The target is a GyrI-like domain-containing protein from Micrococcales.

Target sequence: MSEKNPETSPDIKSTDLQEKPTAVLRETVPMNALREFFDRAYRSVMTAVQQQNVQLAGPPFALYRGMPTDVVDVEAGFPLAAPYPGGGAQGGESGVTAGVLPAGRALEAMHVGPYDTLPETYSAVMARMQAEGLTPGDAMWEYYLSDPATEPDPAAWKTLIVWPVA

Starting binder: SIFELIEEEFDALKEAAGDDPILLYILSAVEFFMEYGAKKALEENGGKTDEEIEERFKKILEKVVKRLLEMINQ

This is the structural model for those sequences.
Amino acid sequence: MSEKNPETSPDIKSTDLQEKPTAVLRETVPMNALREFFDRAYRSVMTAVQQQNVQLAGPPFALYRGMPTDVVDVEAGFPLAAPYPGGGAQGGESGVTAGVLPAGRALEAMHVGPYDTLPETYSAVMARMQAEGLTPGDAMWEYYLSDPATEPDPAAWKTLIVWPVA
Amino acid sequence: SIFELIEEEFDALKEAAGDDPILLYILSAVEFFMEYGAKKALEENGGKTDEEIEERFKKILEKVVKRLLEMINQ
Repeated sequence: MSEKNPETSPDIKSTDLQEKPTAVLRETVPMNALREFFDRAYRSVMTAVQQQNVQLAGPPFALYRGMPTDVVDVEAGFPLAAPYPGGGAQGGESGVTAGVLPAGRALEAMHVGPYDTLPETYSAVMARMQAEGLTPGDAMWEYYLSDPATEPDPAAWKTLIVWPVA
Repeated sequence: SIFELIEEEFDALKEAAGDDPILLYILSAVEFFMEYGAKKALEENGGKTDEEIEERFKKILEKVVKRLLEMINQ
């Protein structure tokens, strides 16, 4: 190891989060439909938020509940500066509804780099929970701070992992 | 082992996905959570696999691999 990689392990922070209102599309998605779901979700949520004249308050995110099987309970969208005023039933054609990112203690880790190394960041977060006797929540979310379509260098991609704990 | 089987299936899926970042994201995340779920099941069973746990995860893995391969081939 004559030349060191400057990134040795992710920096993991414990944060007391405030509740954040969101606008989301939430579905139980078969895995073969996930690519289509993400494309549709972010487009639909952006259109709905613009129509409701509500300000975005952060990057796109996805929240996952439970362990995956051949289906995934996933909620994709954007955090907002104020609660989403659209009704769930009135948004039925688009499916966009009001959501929240919960308040409480969470571990946050910035994953820097390509997605094939994402398991290393997940593992580091889980190891930190185990070392501190924390129980992982059954939901977690990620903020996507980089768009692969506009950032061509995978080494520069940033994904902020947020995992509530008890 | 369950972990070796998961690794083998996902290596093949990642090879089929090539350098597509969305597919690689999905495959990497799912592989991790499959392994994590298997590890939790073993911990709850005193660190031992048995036929029931192994069969359960093989069924789940089979469905997951089938779905992911369909996604790759879209």

All structures and effects on binding described here are computed predictions, not measurements.

## Mutant 1

Q: The starting binder is the first reference. What does L to I at position 23, in its second helix, do?

A: It ranks about the same, so L23 stays. Leucine rests against target R35 while isoleucine only grazes it, suggesting that this contact contributes little.

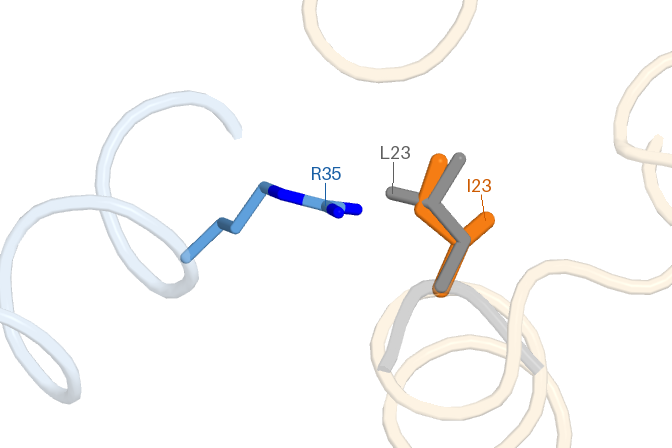
L to I at position 23 beside target R35, with the old side chain gray, the new one orange and the target blue. Dashes in these pictures mark polar contacts in a single prediction; only those that persist from model to model count as bonds in the text.

## Mutant 2

Q: How does M to I at position 71, in helix 3, fare?

A: It scores far below the reference. Isoleucine keeps methionine's contact with target N32 and adds M31, but binder R67 loses its hydrogen bond to N32. Branching near the backbone may disturb neighboring residues.

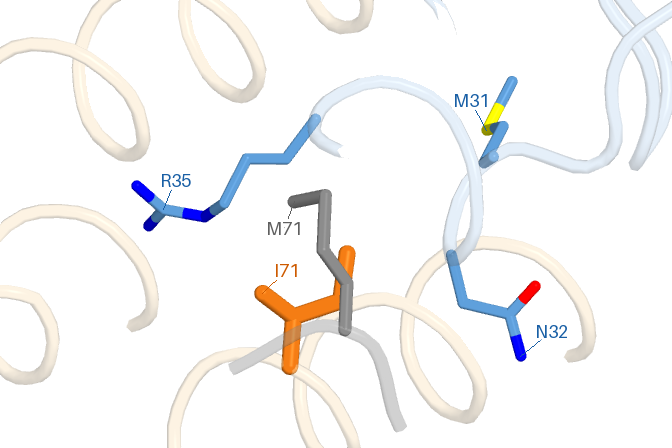
M to I at position 71, with target M31, N32 and R35.

## Mutant 3

Q: What follows from R to L at position 67, in helix 3?

A: The mutant ranks far higher and becomes the reference. Arginine's salt bridge to target D70, hydrogen bond to N32 and contact with P30 are gone, but leucine still packs against N32 and D70 and adds M31. A snug nonpolar fit seems worth more here than those polar bonds.

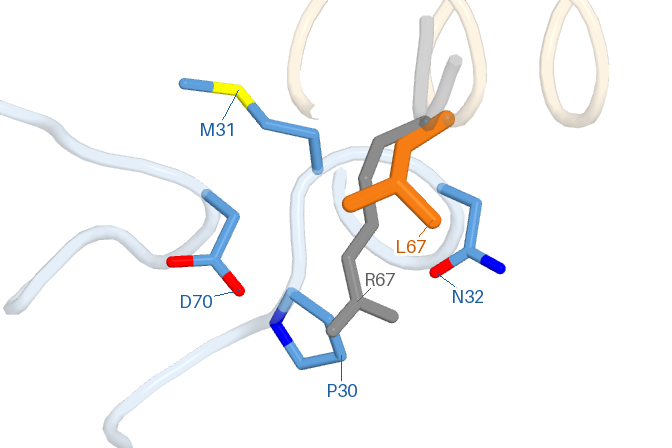
R to L at position 67, with target P30, M31, N32 and D70.

## Mutant 4

Q: With L67 carried forward, what does F to I at position 33, in helix 2, do?

A: The predicted effect is neutral, and F33 stays. Isoleucine keeps target P68 and trades M67, Y122, M140 and W163 for Y64, so the ring appears dispensable.

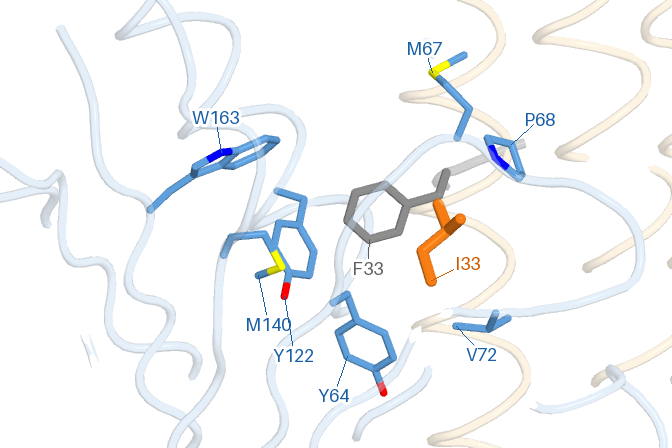
F to I at position 33, with target Y64, P68, Y122 and W163.

## Mutant 5

Q: And F to V at position 33?

A: This ranks far lower. Of phenylalanine's target partners, valine retains only P68, and unlike isoleucine it misses Y64. It is probably too small for the space.

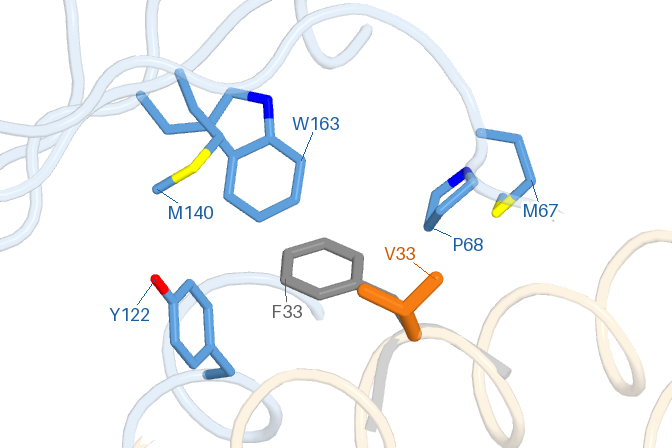
F to V at position 33, with target M67, P68, Y122 and W163.

## Mutant 6

Q: What is the effect of I to T at position 26, in helix 2?

A: The predicted effect is strongly negative. Isoleucine lies against target L34, R35 and F38, whereas threonine just brushes L34 and the binder shifts. A smaller, polar side chain likely suits this mostly greasy patch poorly.

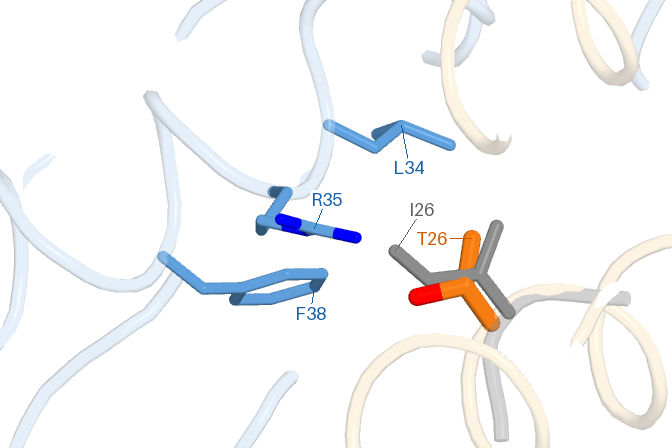
I to T at position 26, with target L34, R35 and F38.

## Mutant 7

Q: How does Y to L at position 36, in helix 2, compare?

A: It scores about level with the reference, which keeps Y36. Leucine holds on to target M67 but loses M126, apparently at little cost.

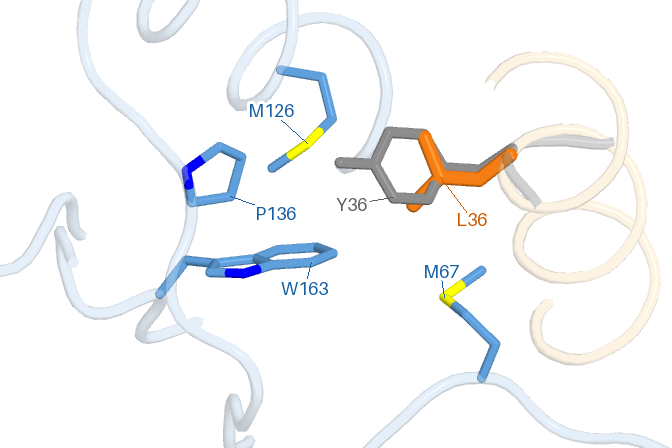
Y to L at position 36, with target M67 and M126.

## Mutant 8

Q: What happens with L to I at position 67?

A: The mutant scores far below the reference. Isoleucine meets target M31 and N32 but not D70, and binder E70 loses its hydrogen bond to N32. Since leucine and isoleucine are isomers, shape is the likely cause.

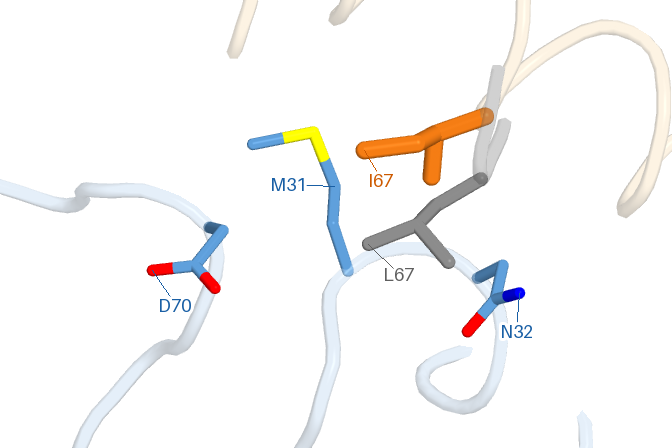
L to I at position 67, with target M31, N32 and D70.

## Mutant 9

Q: Where does M to F at position 71 rank?

A: It ranks far lower. Phenylalanine touches target N32 and R35 as methionine does, but binder Y25, I26 and Y36 lose target F38, R35 and M67, respectively. The rigid ring may unsettle the packing of helix 2.

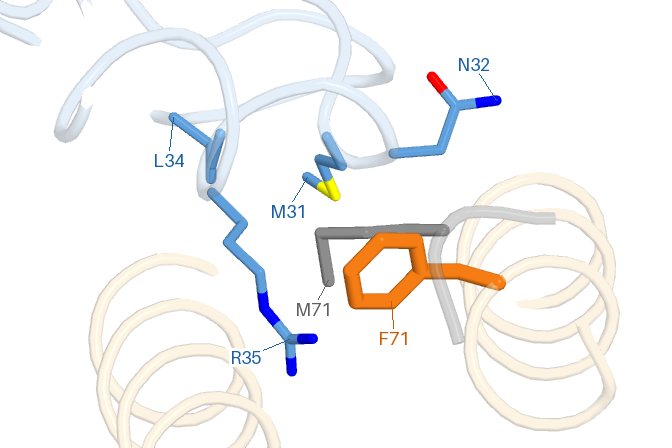
M to F at position 71, with target N32 and R35.

## Mutant 10

Q: What does V to Y at position 30, in helix 2, do?

A: Its predicted effect is strongly negative. Valine sits against target M31, while the tyrosine mutant cannot be placed reliably on the target. Crowding is plausible, but there are no dependable contacts to confirm it.

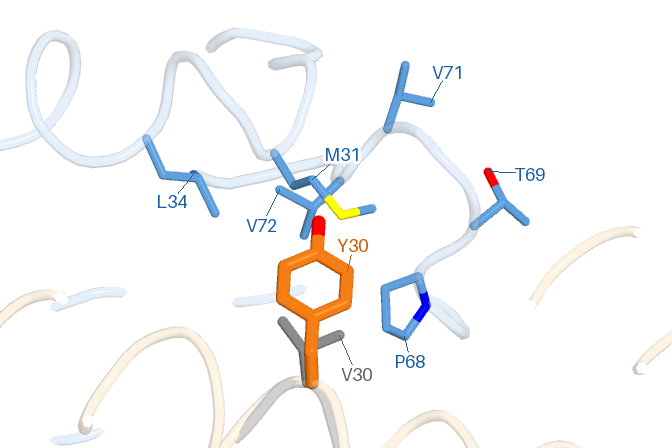
V to Y at position 30, with target M31, L34, P68 and V72.

## Mutant 11

Q: How does F to Y at position 33 fare?

A: It scores below the reference. The ring keeps target M67, P68 and W163 but loses Y122 and M140, perhaps because the added hydroxyl fits awkwardly in these largely nonpolar surroundings.

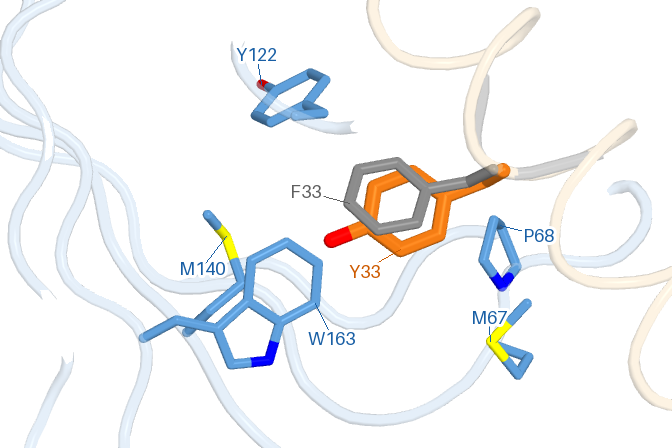
F to Y at position 33, with target M67, P68, Y122, M140 and W163.

## Mutant 12

Q: What about M to S at position 71?

A: The ranking is essentially unchanged, and M71 stays. Serine keeps target N32 and gives up R35. This position seems to accept a small or flexible side chain more readily than a branched or aromatic one.

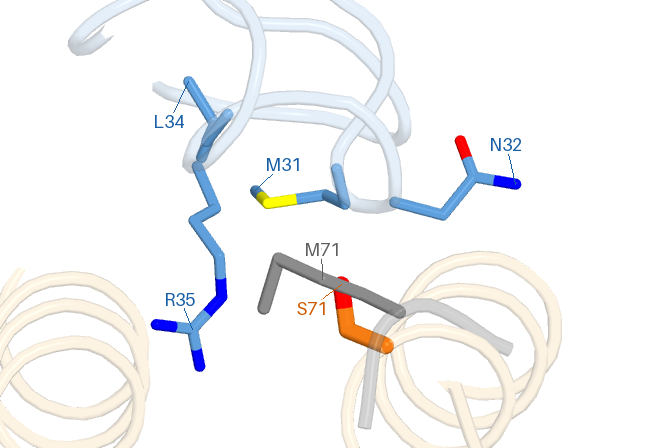
M to S at position 71, with target N32 and R35.

## Mutant 13

Q: What comes of F to Y at position 32, in helix 2?

A: The mutant ranks far lower. Phenylalanine lies against target P119, Y122 and S123, but with tyrosine the binder docks differently, putting the ring by target M31, P68 and V72. The original site may not accommodate a hydroxyl.

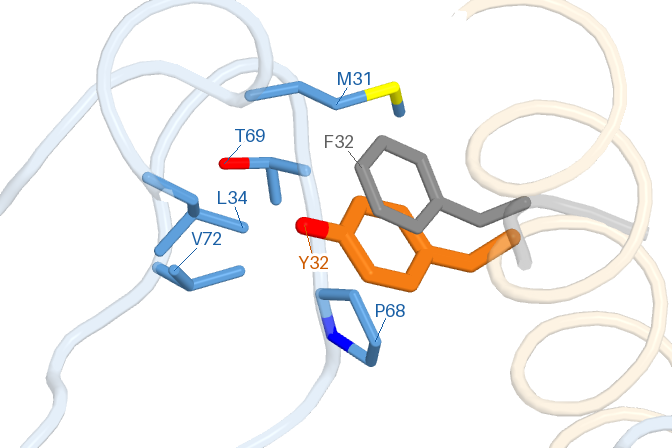
F to Y at position 32, with the old binder overlaid on the new pose near target M31, P68 and V72.

## Mutant 14

Q: How does P to I at position 21, early in helix 2, compare?

A: The predicted effect is negative. Isoleucine keeps target Y115 and W157 but loses P148. Proline's compact ring may fit this corner better, and proline is generally well suited to the start of a helix.

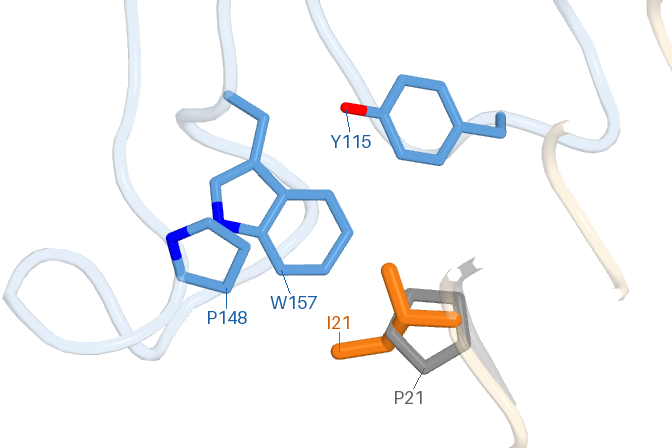
P to I at position 21, with target Y115, P148 and W157.

## Mutant 15

Q: What does F to L at position 33 do?

A: It ranks higher and becomes the reference. Leucine keeps target P68 and exchanges the ring's other partners for Y64. Binder E31 gains target P119, binder F32 gains target M126, and binder K14 hydrogen-bonds to the backbone of target D116. Isoleucine makes nearly the same changes with no benefit, so contacts do not fully explain leucine's advantage.

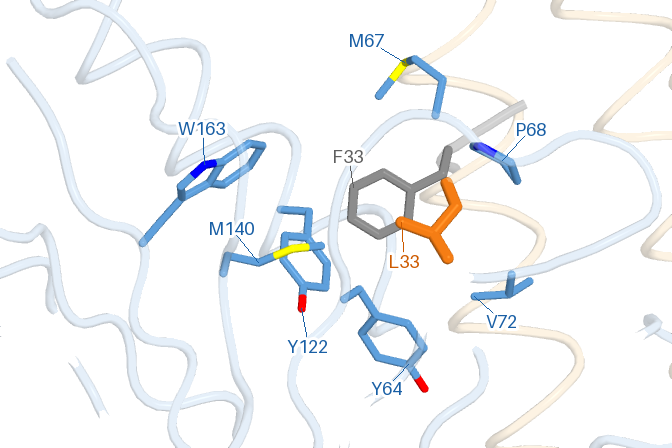
F to L at position 33, with target Y64, P68, Y122 and W163.

## Mutant 16

Q: With L33 and L67 in place, how does E to Y at position 70, in helix 3, fare?

A: It scores far below the reference. Glutamate hydrogen-bonds to target N32, whereas tyrosine finds no lasting partner, and binder Q74 loses its bond to the N32 backbone. These polar links probably help seat the end of the helix.

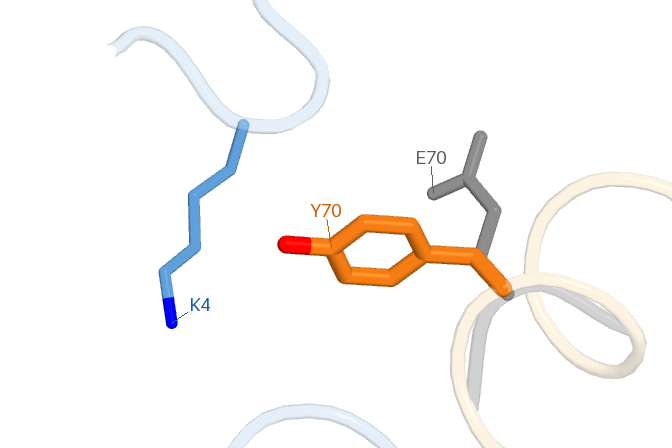
E to Y at position 70, with the old binder overlaid on the new pose and target K4 drawn.

## Mutant 17

Q: What is the effect of L to V at position 67?

A: The predicted effect is strongly negative. Like isoleucine, valine keeps target M31 and N32 but misses D70, and binder E70 again loses its bond to N32. Both residues branch at the beta carbon, which may spoil the fit and is less favorable in a helix.

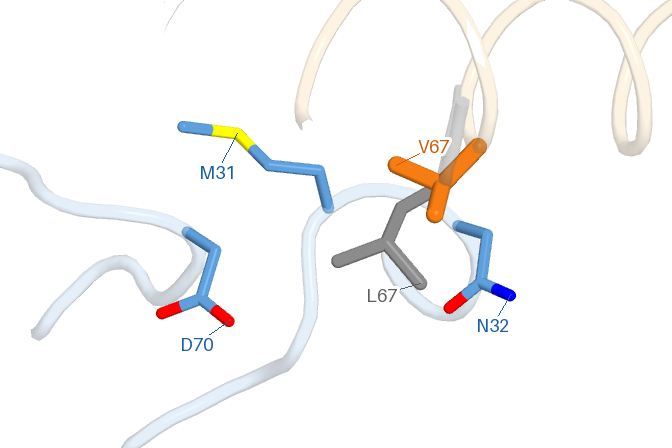
L to V at position 67, with target M31, N32 and D70.

## What the predictions favor

The best design is mutant 15, which carries two mutations, R to L at position 67 and F to L at position 33. It ranks far higher than the start, and its interface is predicted with confidence.

Final binder: SIFELIEEEFDALKEAAGDDPILLYILSAVEFLMEYGAKKALEENGGKTDEEIEERFKKILEKVVKLLLEMINQ

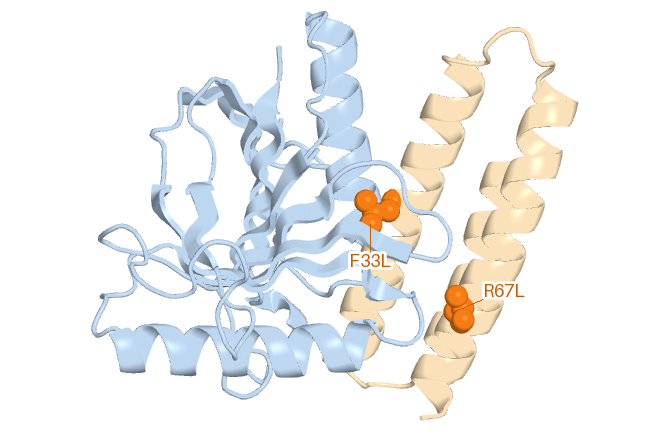
The final complex, with the target pale blue, the binder pale orange and the mutated side chains L33 and L67 as orange spheres.

The predictions favor closely fitted nonpolar side chains on binder helices 2 and 3. Leucine does best at position 67, against target M31, N32 and D70, and at position 33, against target Y64 and P68. Also favored in the binder are proline at 21, hydrophobic isoleucine at 26, compact valine at 30 and phenylalanine at 32.

Among polar contacts, the predictions favor keeping binder E70 bonded to target N32. Binder Y25 hydrogen-bonds to target Y64, E142 and Y144, and binder D20 forms a salt bridge with target R35, though neither position is tested here.

There is some latitude for isoleucine at 23, leucine at 36 and serine at 71. The predictions disfavor beta-branched residues at 67, isoleucine or phenylalanine at 71, valine at 33, threonine at 26, isoleucine at 21, and tyrosine at 30, 32, 33 or 70.